Engineering a minibinder against a bacterial biotin/lipoyl-binding protein

The target is a bacterial biotin/lipoyl-binding protein.

Target sequence: MAQEVRLPKLSPSMQEGIVVEWLVREGDTVEAGQPLVQIESDKAVLDVESPTGGRLVRVAQPKGSRVPVGEVLALIE

Starting binder sequence: MLSKEELIKEIIELIEEIFEEYEKKGYKVVKDYEEGETEGAYEASNENDIAFISFFLDDGQIFFGKNPPSFLEEKIKRLKELIKKLQ

Predicted complex (target, then binder):
């Protein structure tokens, strides 16, 4: 069953972020804690790390996307 | 066997302990979580540094803004173990 990686709050007031760059590609095997994507917030550019190990089967938000907090960034199986 | 509610309580208590350690180190802490919510975030900051923990309790995901400092290593390890049980 695929697990969703959702955009978390990267600061307490954050409502959305911008995808700066993906650090992995669809098909890659990832580990828990591995950086997946750089997100720009109004305070900083920060990495979102994988919450789990598995295969990255989908990138849902391409570079340049403006993504609401809670929206799906990727799927991991 | 812990209920989901008991597990969430332990997770939040541990997160609060982590951010108490940041306060002891002189960080300003901001909390965005109330009991009963399924998501939240804690932030600690000073002039040179910012740390955060953000989480989704409904499916057991936790996110960190950077590698945790060594003084939190054991608490972070414990937190990751607890959150994994929500998955």
């Amino acid at each position: 069953m695929a697990q969703e990686v959702r955009l978390p709050k990267l600061s307490p007031s954050m409502q959305e972020g911008i995808v700066v760059e993906w650090l992995v590609r669809e098909g890659d095997t990832v580990e828990a804690g591995q950086p997946l994507v750089q997100i720009e917030s109004d305070k900083a550019v920060l990495d979102v790390e994988s919450p789990t190990g598995g295969r990255l089967v989908r990138v849902a938000q391409p570079k340049g996307s403006r993504v609401p907090v809670g929206e799906v960034l990727a799927l991991i199986e | 066997m812990l209920s989901k509610e008991e597990l969430i309580k332990e997770i939040i208590e541990l997160i609060e302990e982590i951010f108490e350690e940041y306060e002891k180190k002189g960080y300003k802490v901001v909390k965005d979580y109330e009991e009963g919510e399924t998501e939240g975030a804690y932030e600690a900051s000073n002039e040179n540094d910012i740390a955060f923990i953000s989480f989704f309790l409904d499916d057991g995901q936790i996110f960190f803004g950077k590698n945790p400092p060594s003084f939190l290593e054991e608490k972070i390890k414990r937190l990751k173990e607890l959150i994994k049980k929500l998955q």

All structures and binding changes described here are computed predictions, not measurements.

In round 1, one would expect the E43Y/Q61E variant to bind far more weakly than the starting design. Originally, E43 on the binder's second strand rests against target P12, while Q61 on its fourth strand touches target P51 and hydrogen bonds to the backbone of target E4. The variant has no reliably modelled pose, so neither the added bulk nor the relocated negative charge can be singled out. The starting sequence remains the working design.

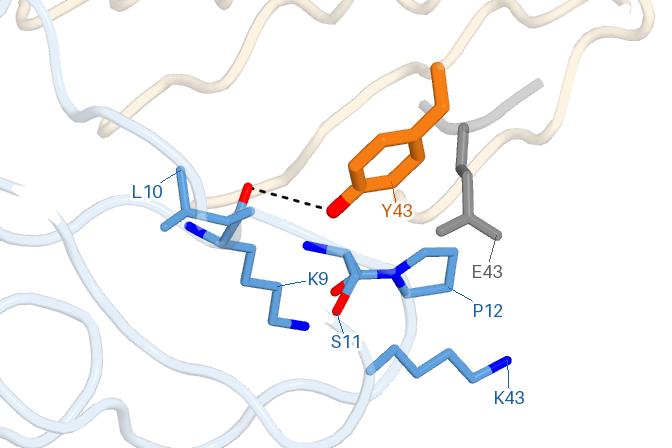
Binder E43Y beside target K9 to P12 and K43, with the old side chain gray, the new one orange and target residues blue. Only one of the repeated predictions is pictured each time, with dashes for its possible hydrogen bonds; the text counts only contacts that most of the models share.

Engineered into the working design in round 2, F52Y/F56Y tightens predicted binding. Both rings lie on the binder's third strand. Y52 keeps the packing against target L10 and L46 and adds a hydrogen bond to the backbone of D47. Binder Y56 stays against target R6 and P8, trading packing on L7 and G70 for a hydrogen bond to the L7 backbone.

Tyrosine probably suits these sites because its hydroxyl reaches exposed backbone while its ring covers nonpolar surface. Nearby, binder F63 gains contact with target P51, and the backbone of binder F64 and G65 bonds to target E49. Both substitutions are carried forward.

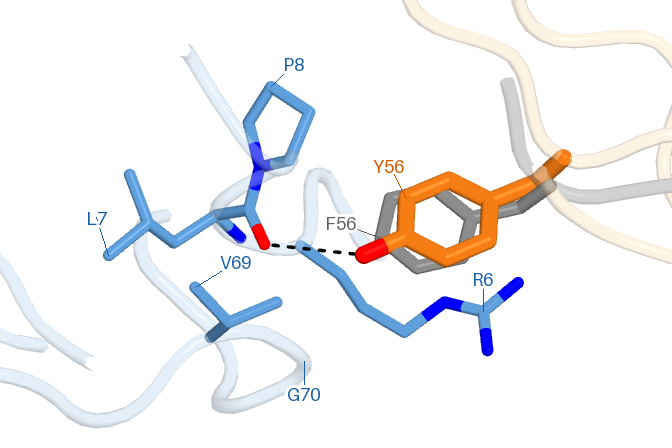
Binder F56Y with target R6, L7, P8, V69 and G70.

With V30W/D58E in place in round 3, the binder is predicted to fall far short of the working design. Binder V30, on the first strand, sits against target P12, and the binder's loop residue D58 forms a salt bridge with target R6. Tryptophan may be too large for this site, but the variant cannot be placed with confidence, leaving the cause uncertain. The pair is dropped.

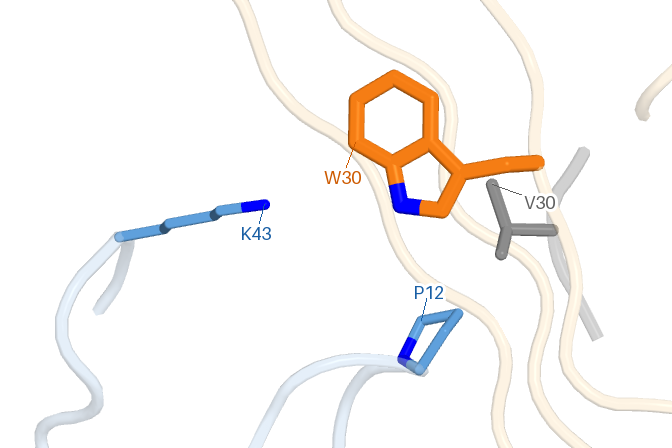
Binder V30W with target P12 and K43.

After A41F/D58E in round 4, the binder shows a loss in computed affinity relative to the working design. A large ring replaces the second-strand methyl group that touches target K9, and the acid paired with target R6 grows longer. No dependable complex emerges to show which matters. D58E is shared with the previous round but is not tested alone, and neither substitution is kept.

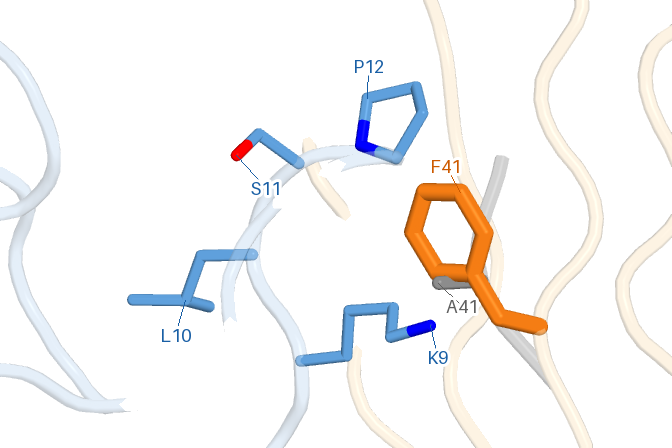
Binder A41F with target K9, L10, S11 and P12.

In round 5, the A41G/E43A variant is greatly impaired in predicted binding. In the working design, binder A41 touches target K9, while binder E43 meets target P12 and forms a salt bridge with target K43. Trimming both side chains plausibly removes this support, and glycine may loosen the strand, although there is no trustworthy pose to confirm it. The working design stands.

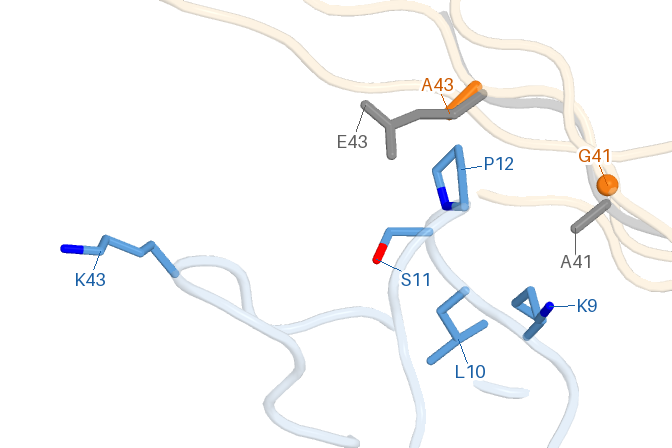
Binder A41G/E43A with target K9 to P12 and K43.

In round 6, one would expect the A41V variant to bind more tightly than the working design. Where alanine reaches only target K9, valine also covers S11 and P12, and binder D32 gains a hydrogen bond to the backbone of target S13. Valine favors strands, and its compact branches seem to fill the space against this target loop. A41V is retained.

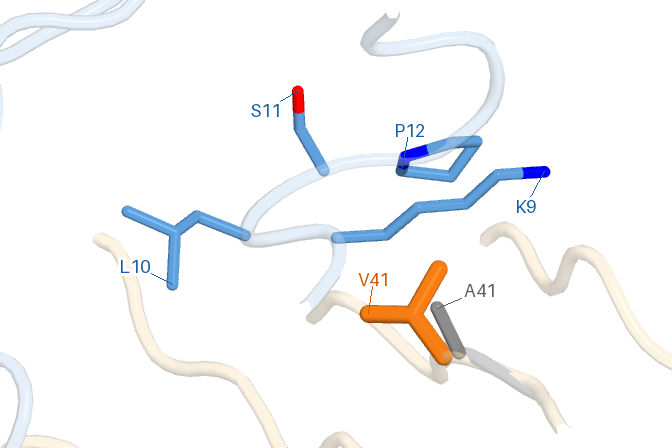
Binder A41V with target K9, L10, S11 and P12.

Introduced in round 7, D32S/E73K roughly preserves the working design's predicted binding. On the binder's first strand, serine keeps the contact with target P12 but gives up the packing and salt bridge with K9 and the bond to the S13 backbone. Binder position 73, in the second helix, makes no lasting target contact either way. The aspartate's polar contacts therefore seem dispensable, but the pair offers no advantage and is not adopted.

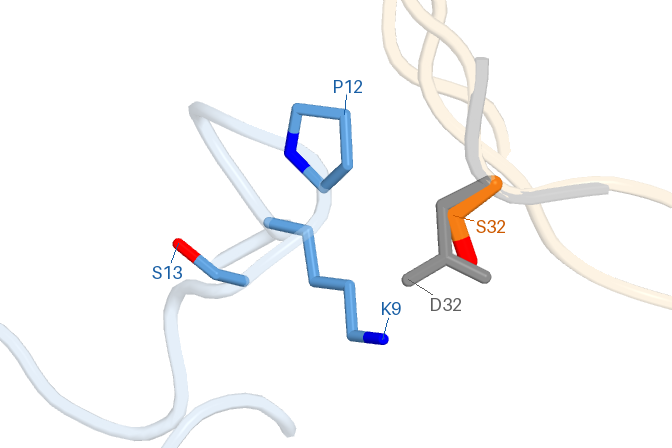
Binder D32S with target K9, P12 and S13.

With E43Q/N67G in place in round 8, the binder is predicted to outbind the working design by a wide margin. Binder position 43 leaves target P12 and K43, salt bridge included, to lie against S11 and hydrogen bond to the backbone of L10. Unlike glutamate, glutamine can donate a hydrogen bond, which may explain the switch. Binder loop position 67, previously without a steady partner, only grazes target E49, though glycine could also help by relaxing the loop.

Elsewhere, binder V41, I50 and Q61 gain contacts with target L10, L46 and Q3, respectively, while binder D32, I50 and D58 lose those with target S13, K43 and R6. The two substitutions share the credit and are carried forward together.

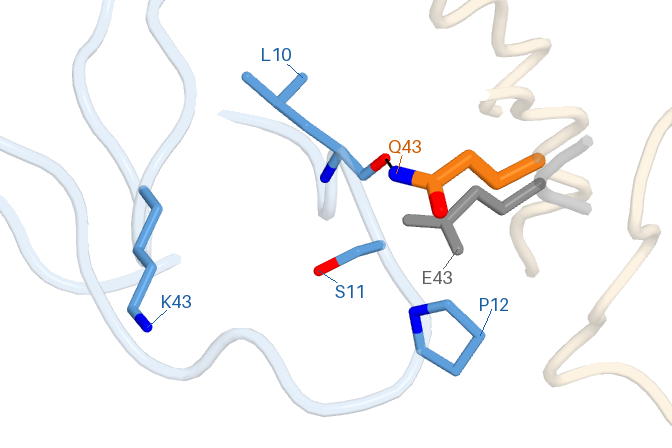
Binder E43Q with target L10, S11, P12 and K43.

After Q61I in round 9, the binder shows a large loss in predicted affinity against the new working design. The glutamine hydrogen bonds to target Q3 and the E4 backbone and rests on P51, whereas isoleucine has no polar side-chain atoms and merely brushes P51. Binder Y56 also moves its hydrogen bond from target L7 to K9 and leaves R6, and binder S54 loses target P8. The amide apparently steadies its neighbors, and Q61 stays.

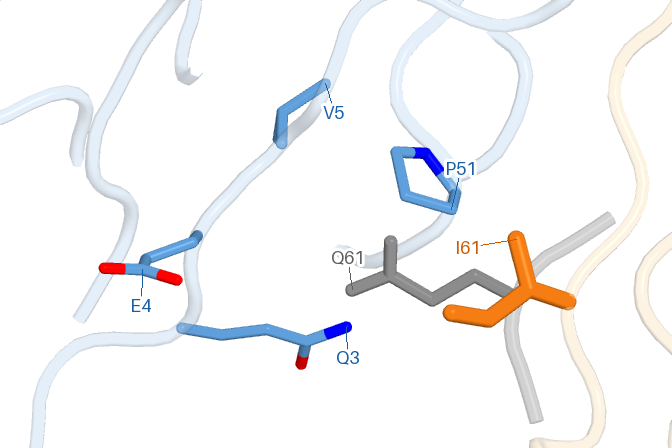
Binder Q61I with target Q3, E4, V5 and P51.

In round 10, the Y52F/Y56F reversion is severely impaired in modelled binding. Removing the hydroxyls eliminates the bonds to the target backbone at D47 and L7, and binder position 52 also loses target L46. Binder Q43 lets go of the target L10 backbone as well. The wider packing of binder F56 evidently does not compensate, so both tyrosines remain.

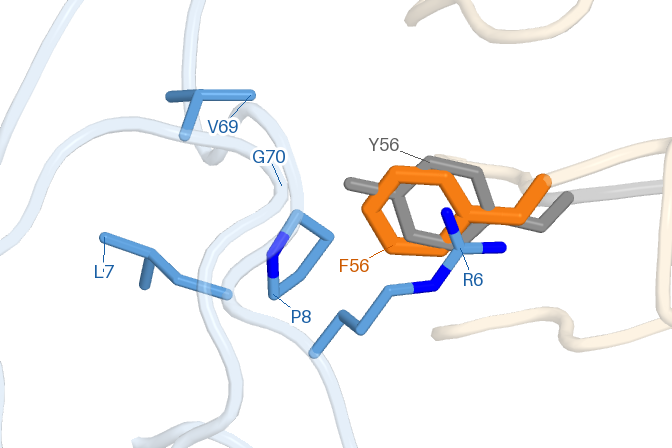
Binder Y56F with target R6, L7, P8, V69 and G70.

In round 11, one would expect the Q61R variant to bind much more weakly than the working design. Arginine holds none of glutamine's contacts with target Q3, E4 and P51, and binder S54 and Y56 shift as they do with isoleucine. Being polar is apparently not enough here, and the length and geometry of the amide probably matter. The substitution is discarded.

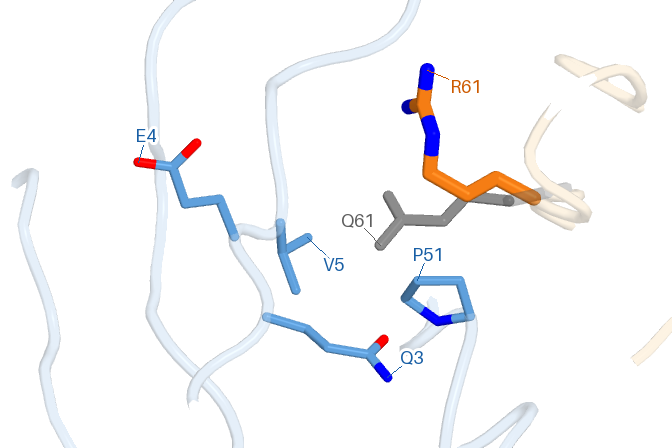
Binder Q61R with target Q3, E4, V5 and P51.

Built into the working design in round 12, Y56K/F64R greatly loosens predicted binding. In the binder's loop, R64 keeps the backbone-to-backbone bond with target E49 and adds a salt bridge to it. Binder K56, however, loses all of tyrosine's contacts with target R6, L7 and P8, and binder D59 no longer pairs with target R6. Placing a positive charge where a ring lay against arginine likely outweighs the new bridge, though the effects are not separated. Neither change is kept.

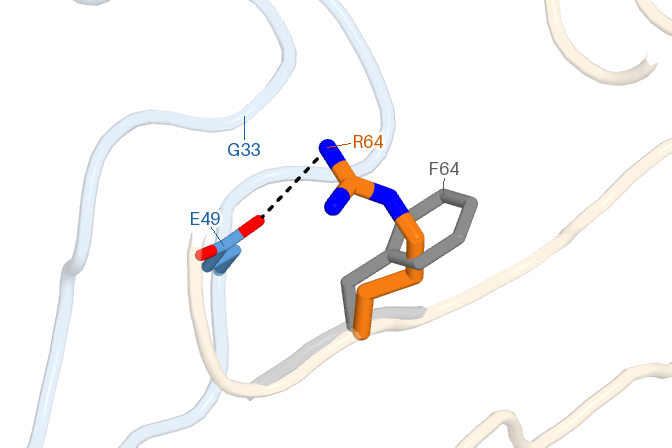
Binder F64R with target G33 and E49.

After K66V in round 13, computed affinity falls far below that of the working design. This binder loop residue bonds to target E49 through its backbone, and with valine only a glancing contact remains. A branched side chain may alter the loop's shape and so break a bond it does not make itself. Binder S54 and Y56 also lose contacts along target R6 to P8. Lysine is retained.

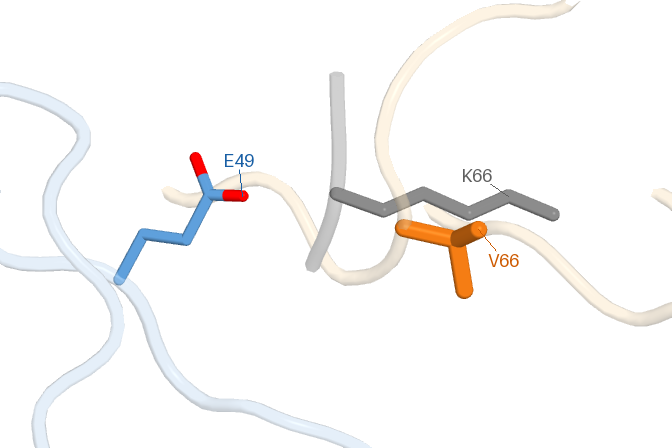
Binder K66V with target E49.

In round 14, the V41F/D49K variant is strongly impaired in predicted binding. Phenylalanine touches the same target stretch as valine, K9 to P12, but binder Q43 loses its hold on target L10 and S11, and binder D32 leaves target P12. This suggests that the ring crowds its neighbors. Binder position 49, on the third strand, has no steady target contact, although its charge reversal could act indirectly. The pair is set aside.

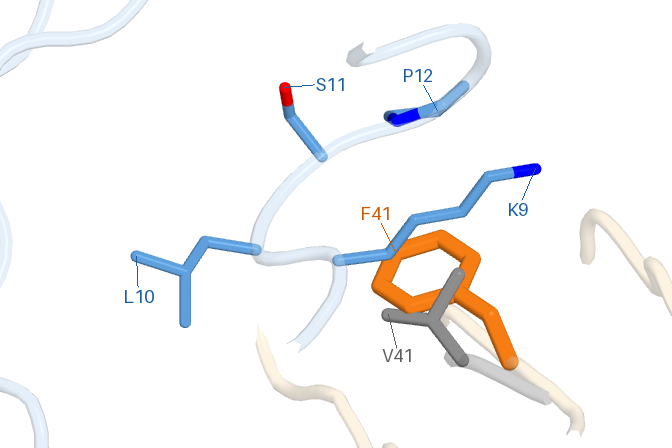
Binder V41F with target K9, L10, S11 and P12.

With V41A/K66M in place in round 15, the binder is predicted to underperform the working design by a large margin. Alanine reaches only target K9, giving up L10, S11 and P12, while methionine fails to maintain the loop's backbone bond to target E49. Packing on target R6, P8 and L46 also thins. Either substitution could be responsible, and neither is adopted.

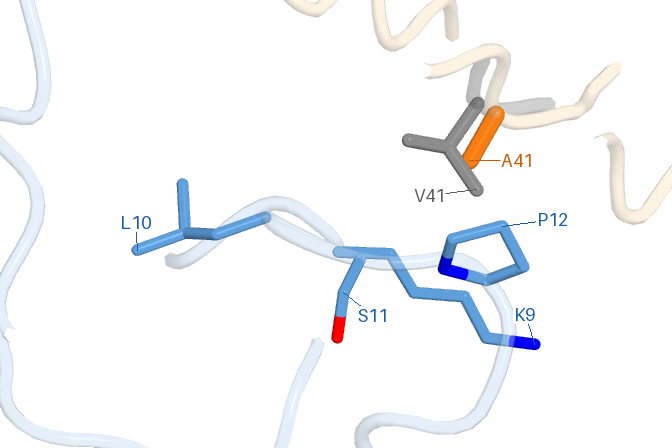
Binder V41A with target K9, L10, S11 and P12.

In round 16, one would expect Y56F alone to bind more weakly than the working design. The ring lies against target R6, L7 and P8 but can no longer hydrogen bond to the L7 backbone, and binder Q61 loses its bond to target Q3. This substitution isolates the hydroxyl, whose removal is costly even though binder D32 and D58 regain contacts with target S13 and R6. Y56 stays.

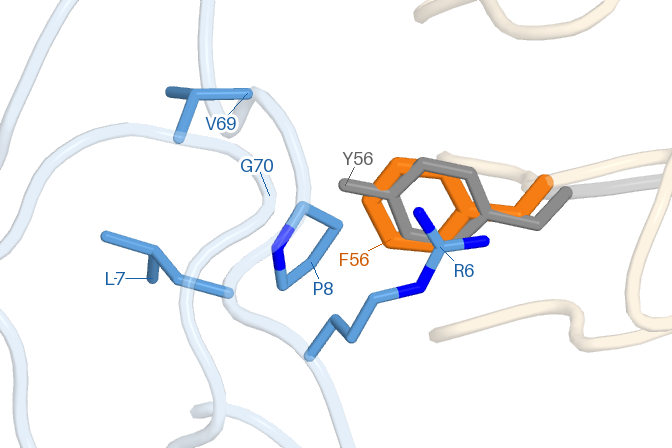
Binder Y56F with target R6, L7, P8, V69 and G70.

Engineered into the working design in round 17, V30L/K66N loosens predicted binding. Leucine meets target P12 as valine does, while asparagine exchanges the backbone bond to target E49 for faint contacts with L46, D47 and E49. The loop change is the likelier cause, given the other variants at binder position 66, but it is not isolated. The pair is dropped.

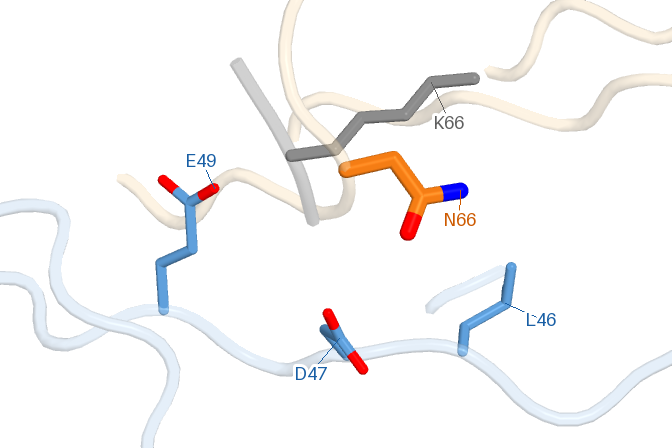
Binder K66N with target L46, D47 and E49.

The best design overall comes from round 8. It carries A41V/E43Q/F52Y/F56Y/N67G and is predicted to bind far more tightly than the starting binder.

Final binder sequence: MLSKEELIKEIIELIEEIFEEYEKKGYKVVKDYEEGETEGVYQASNENDIAYISFYLDDGQIFFGKGPPSFLEEKIKRLKELIKKLQ

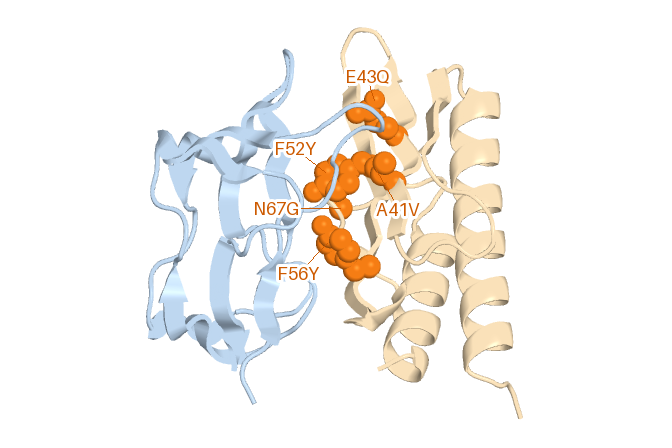
The final complex, with the target pale blue, the binder pale orange and side chains that differ from the start as orange spheres.

Against this target, the predictions favor side chains that pack closely while hydrogen bonding to exposed backbone. Tyrosines at binder positions 52 and 56 reach the backbone of target D47 and L7, and glutamines at binder positions 43 and 61 reach that of target L10 and E4. A compact valine at binder position 41 suits the target's K9 to P12 loop, and lysine at binder position 66 appears to keep the binder's loop placed against target E49. Around these, binder V30 covers target P12, binder S54 bonds to the target K9 backbone, binder D59 pairs with target R6, and binder F63 lies on target V5, P8, V48 and P51, though none is varied alone.

The predictions disfavor removing the tyrosine hydroxyls or replacing binder Q61 or K66. On the weaker evidence of paired substitutions, they also disfavor large rings at binder positions 30, 41 and 43. Salt bridges seem to matter less, since some are lost without apparent cost and a new one does not rescue a design that gives up its packing and backbone hydrogen bonds.